# Comparing mutations in a minibinder against trigger factor

The target was trigger factor from *Microbacterium*, possibly a single domain of it.

Target sequence: MASHGIDENAAFAEILERLTKKYAEVPPERIEAIVNEVRAEMSSAKVRDFVPVLAEREVKKRVKLELA

Starting binder sequence: SKINDETSLSEIQRRLLRNIREITREAVKIFRKQGWSEEEIRDYFLNKGKPTDINAAIEALGLSEKLLKKYGESLEKEGEKHVEKIILEALAQ

All structures were generated by computer, and the effects on binding were predicted from them rather than measured.

## E26A/W36Q

After E26A/W36Q, the binder was predicted to hold the target more loosely than the starting design, which remained the baseline. Binder E26, in helix 1, had rested against target V47, and loop residue W36 had covered target V53, L54 and R57. The candidate could not be placed reliably, but both mutations plausibly removed packing surface.

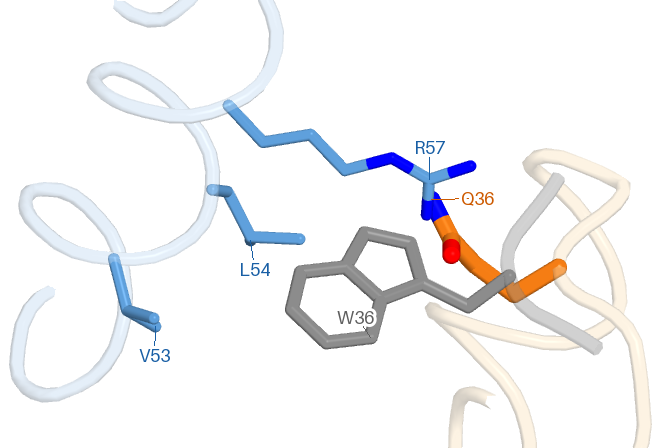
W36Q overlaid on the baseline pose near target V53, L54 and R57, with the old side chain gray, the new one orange and target residues blue. Here and below, any dashes link polar atoms that lie close in one sampled model; some don't hold up in repeat predictions, and the text doesn't count them.

## I30W

Variant I30W behaved as a compromised binder in the predictions and was set aside. Binder I30, in helix 1, had leaned on target L54. Tryptophan is also hydrophobic but much bulkier, and no trustworthy model showed how its ring fitted in this candidate.

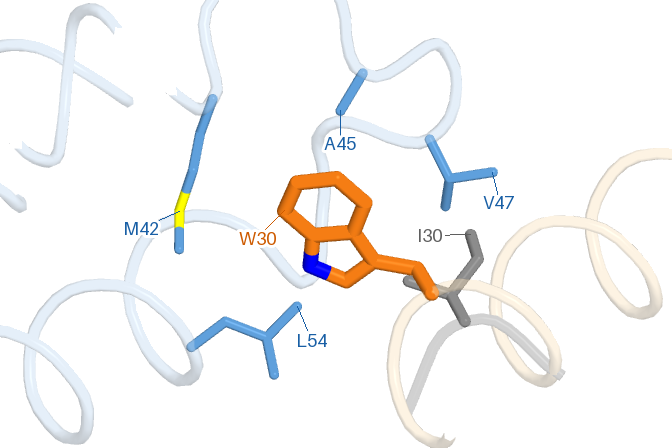
I30W with target M42, A45, V47 and L54.

## G49I/T52I

Under G49I/T52I, the computed interface became weaker, so the baseline stood. In binder helix 2, G49 had only grazed target F50, while T52 lay against target D49 and F50. The new arrangement was uncertain, though the isoleucines may have crowded the aromatic ring.

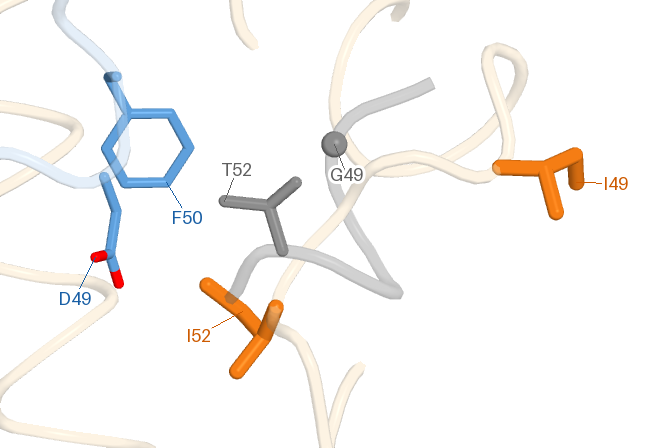
G49I/T52I with target D49 and F50.

## W36Y/T52I

With W36Y/T52I, binding was expected to be poorer, and neither mutation was kept. Tyrosine offered a smaller ring to target V53, L54 and R57, and isoleucine removed a hydroxyl beside target D49. Either could have mattered, and no dependable structure distinguished them.

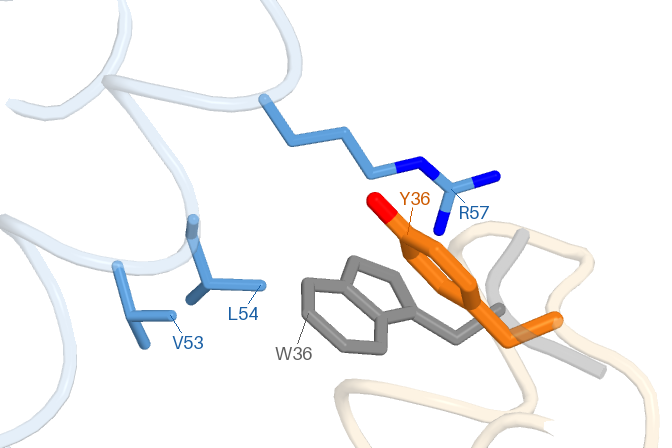
W36Y overlaid on the baseline pose near target V53, L54 and R57.

## Q34M

After Q34M, the modelled hold on the target was looser, leaving the baseline unchanged. Binder Q34, in helix 1, had touched target L54. Methionine would ordinarily suit a leucine neighbour, so that contact did not explain the result, and the new contacts were unresolved.

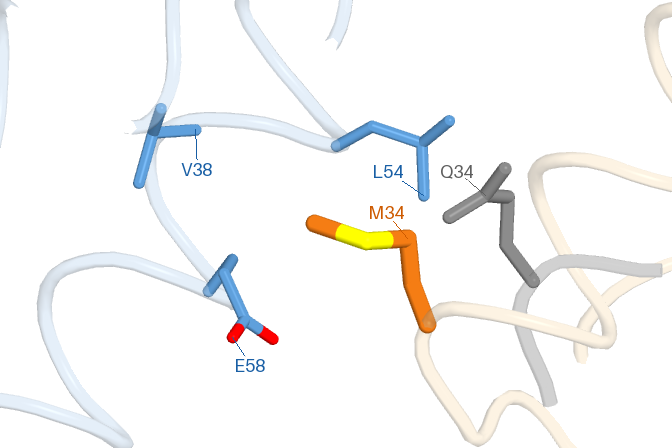
Q34M with target V38, L54 and E58.

## A27R/Q34F

Variant A27R/Q34F was predicted to be an inferior binder and was dropped. Binder A27 had sat against target F50, and Q34 against target L54. A long, charged arginine may have fitted badly in alanine's space, but the binding geometry was unclear and the phenylalanine could also have contributed.

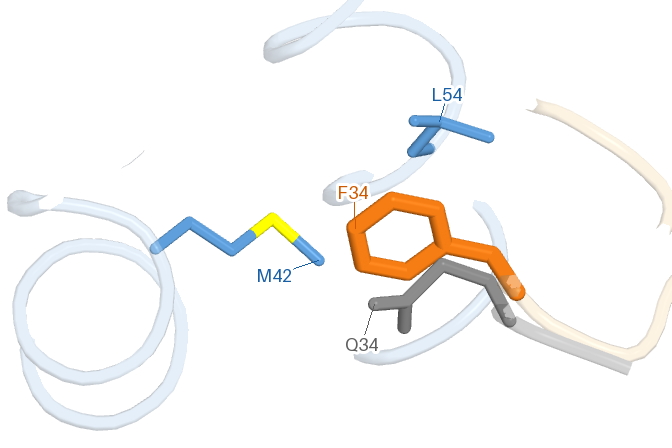
Q34F with target M42 and L54.

## F31Y/E59S

Under F31Y/E59S, the interface was predicted to weaken, and the baseline stayed. Binder F31 had nestled among target F50, V53 and L54, where an added hydroxyl could be costly to bury. Binder E59 had hydrogen-bonded to target H4, although close to the like-charged target D49, and serine may have been too short for that bond. No reliable model tested either idea.

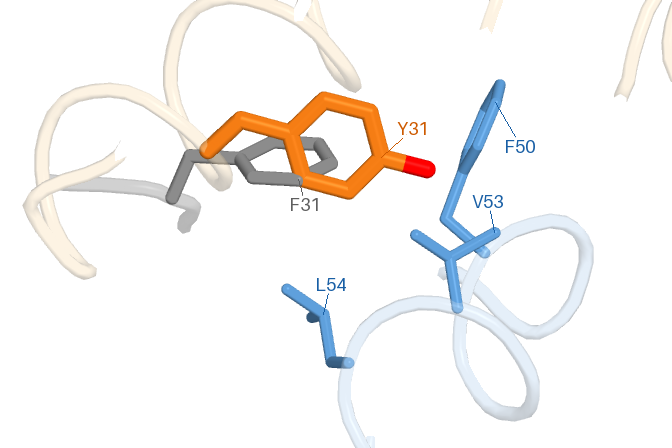
F31Y with target F50, V53 and L54.

## F45L

With F45L, poorer binding was expected, and the mutation was rejected. Binder F45, in helix 2, had met target F50. The candidate had no well-defined placement, but its result suggested that leucine could not replace the aromatic ring there.

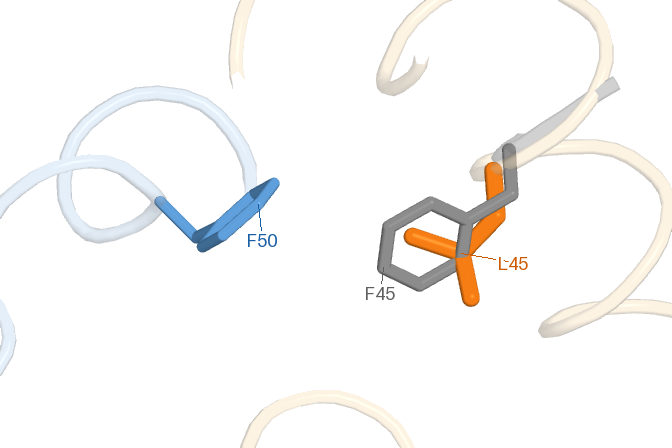
F45L overlaid on the baseline pose near target F50.

## D53N

After D53N, the binder was predicted to grip the target more tightly, and this candidate became the baseline. Binder position 53, in helix 2, contacted target F50 before and after, while binder E59 lost its packing against target H4. Asparagine is close to aspartate in size, so the gain probably came from removing a negative charge beside the target's hydrophobic F50 and acidic D49.

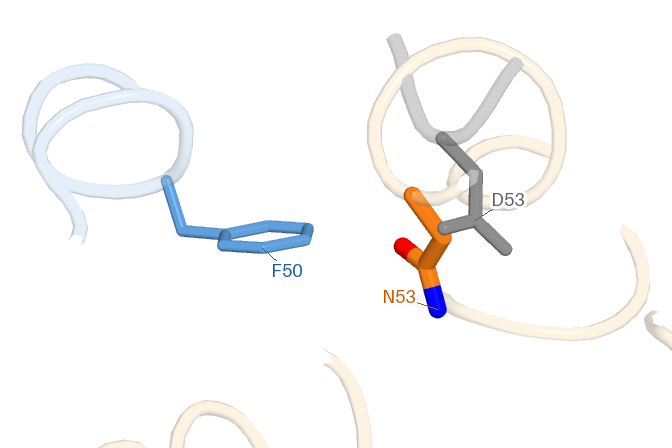
D53N with target F50.

## W36Y/T52A

Variant W36Y/T52A was computed to be a severely compromised binder relative to the D53N baseline and was discarded. Both side chains shrank, one facing target V53, L54 and R57, the other target D49 and F50. Lost packing was a reasonable explanation, although the complex could not be modelled with confidence.

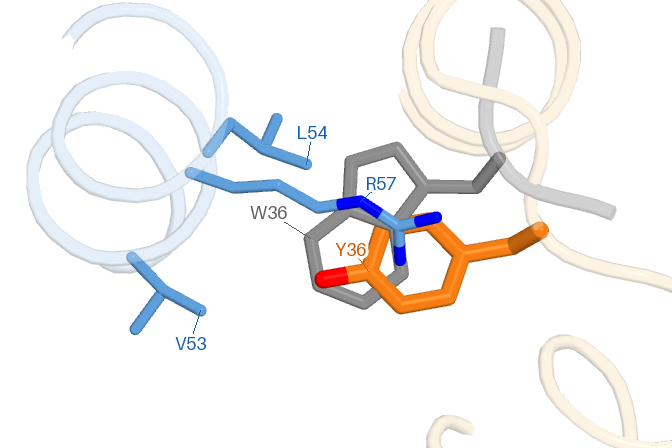
W36Y with target V53, L54 and R57.

## W36F/N53I

Under W36F/N53I, the predicted interface became far weaker, so the baseline was retained. Phenylalanine may have been too small to span target V53, L54 and R57 as tryptophan had. The binder's contact with target F50 was mutated too, and without a settled structure this candidate could not separate the effects.

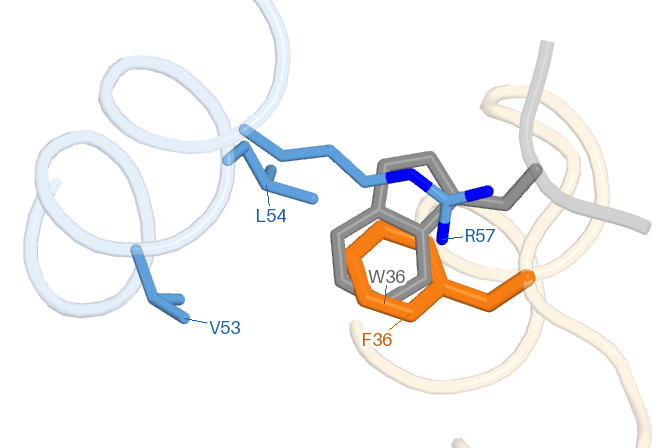
W36F with target V53, L54 and R57.

## G35Q/W36Y

With G35Q/W36Y, binding was expected to be much poorer, and the pair was dropped. Binder G35 had only brushed target R57, but glycine permits backbone turns that other residues disfavor. Its loss may have distorted the loop just as the neighbouring ring became smaller, though the resulting geometry was uncertain.

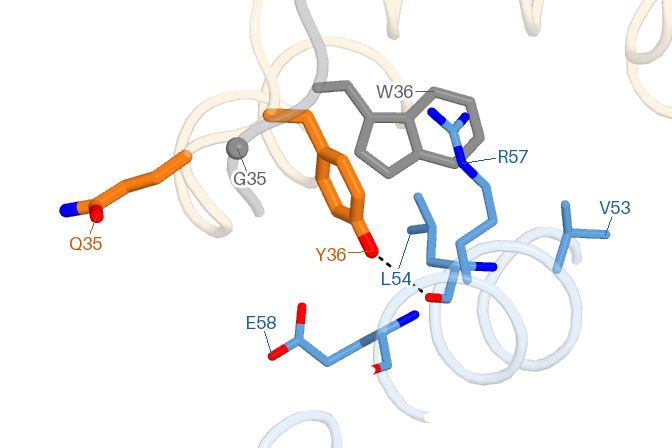
G35Q/W36Y with target V53, L54, R57 and E58.

## A27L/Y71F

After A27L/Y71F, the predicted hold was far looser, and the baseline stood. Leucine added bulk where binder A27 had met target F50, whereas binder Y71, in helix 3, had made no consistent target contact. No clear binding mode emerged. Crowding at position 27 was plausible, but so was an effect of Y71F on the fold.

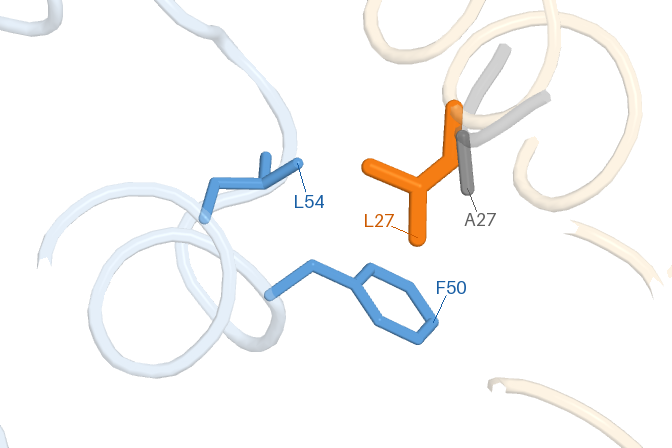
A27L overlaid on the baseline pose near target F50 and L54.

## I23T/F45M

Variant I23T/F45M behaved as a poorer binder in the modelling and was not kept. In binder helix 1, I23 had pressed against target V47, but the smaller, more polar T23 only skimmed target V47 and F50. Binder M45 still reached target F50. The cost could have come from reduced packing at 23, the missing ring at 45, or both.

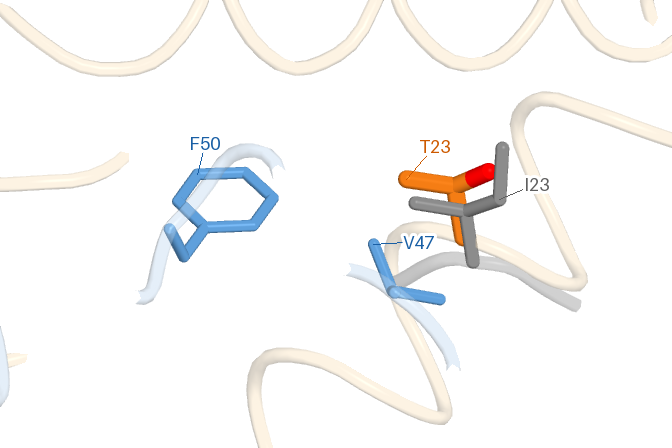
I23T with target V47 and F50.

## I30W/Q34M

Under I30W/Q34M, the computed interface became far stronger, and both mutations joined D53N in the baseline. Binder I30 had by then only marginal contact with target L54, whereas W30 lay against target M42 and A45. Binder M34 preserved the contact with target L54 and added target E58. Broader nonpolar coverage probably explained the gain.

Each mutation had fared worse alone in the starting design. They may have needed each other, the D53N background, or both.

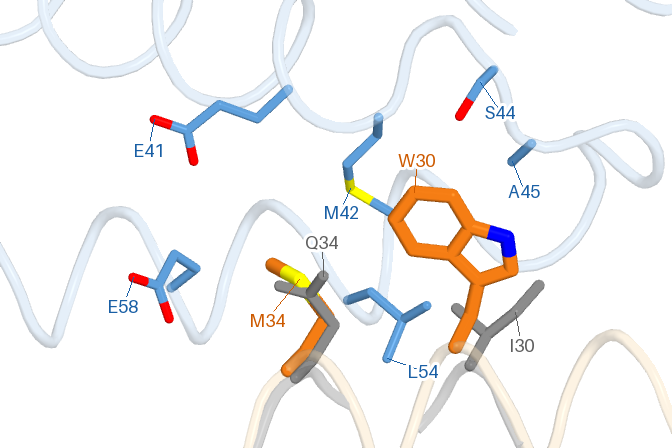
I30W/Q34M with target E41, M42, S44, A45, L54 and E58.

## N53I

With N53I, binding was expected to be comparable, so the baseline kept asparagine. Binder N53 made only glancing contact with target F50 in this background, and isoleucine packed against it more fully. Binder E59 also no longer sat near the like-charged target D49. These seemingly useful changes brought no clear advantage.

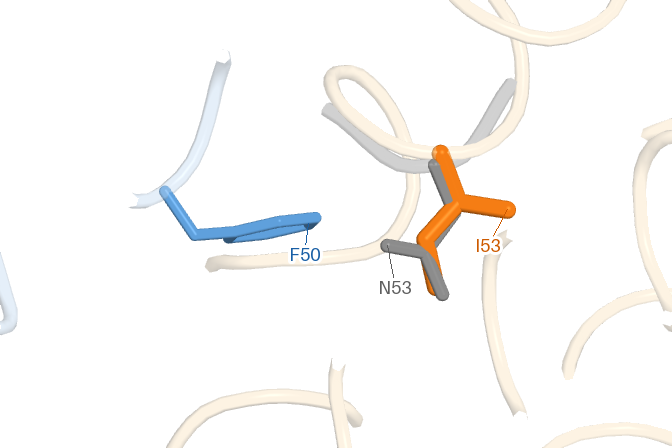
N53I with target F50.

## I23L/N53I

After I23L/N53I, the binder was predicted to hold on more tightly than the baseline, and both mutations were kept. Binder L23 reached target K46 as well as V47, and I53 settled against target F50. Binder E26 gained packing against target K46 and a hydrogen bond to its backbone, W30 gained contact with target E41, and E59 again lost its proximity to target D49.

Since N53I alone had made little difference, I23L appeared to drive the gain, perhaps with help from I53. Leucine's different branching may have seated helix 1 better against the target loop.

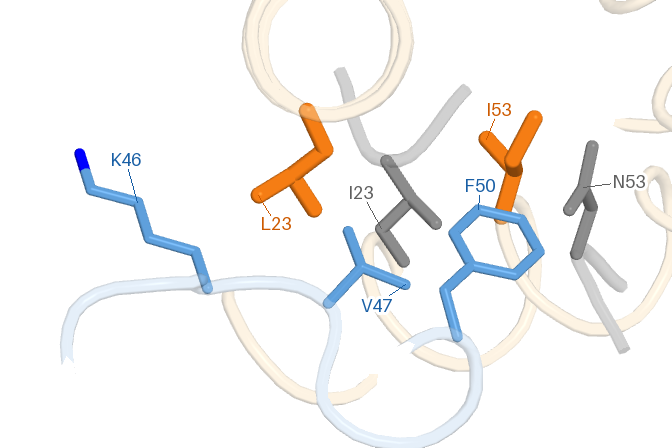
I23L/N53I with target K46, V47 and F50.

## I23L/I30W/Q34M/D53I

The best design overall carried I23L/I30W/Q34M/D53I. It was predicted to bind far better than the start, and its interface was modelled with confidence.

Final binder sequence: SKINDETSLSEIQRRLLRNIRELTREAVKWFRKMGWSEEEIRDYFLNKGKPTIINAAIEALGLSEKLLKKYGESLEKEGEKHVEKIILEALAQ

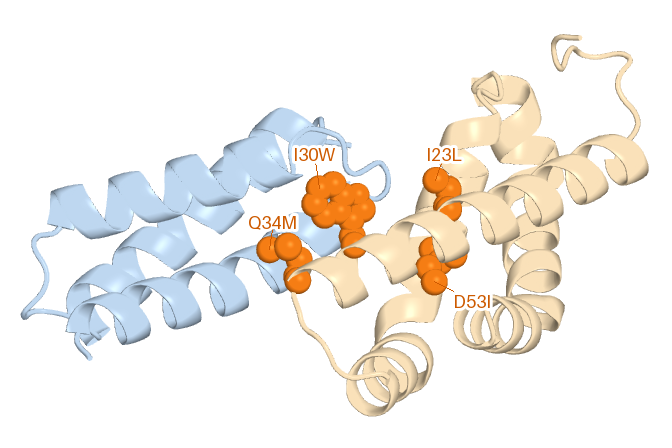
The final complex, with the target pale blue, the binder pale orange and side chains that differ from the start as orange spheres.

## What this target wanted from a binder

The predictions favored a largely hydrophobic enclosure around target F50, V53 and L54, built from the binder's aromatic F31, Y44 and F45 and its small A27 and T52. Binder position 53 did better uncharged, with asparagine and isoleucine about equal. Tryptophan was preferred at binder position 36, since every candidate replacing it fared worse, although each carried another mutation as well.

Along binder helix 1, the predictions favored leucine at 23 against target K46 and V47, and tryptophan at 30 paired with methionine at 34 to extend coverage to target M42, A45 and E58. Polar contacts completed the modelled interface: binder E26 and E59 hydrogen-bonded to the target's K46 backbone and H4, respectively, and binder E40 formed a salt bridge with target R57. None of these glutamates was tested alone.

The predictions disfavored leucine at binder position 45, and W30 or M34 introduced singly while D53 remained. On the less direct evidence of paired mutations, they also argued against larger residues at binder positions 27, 35 and 49, replacing T52, and hydroxyl-bearing side chains at 23 or 31.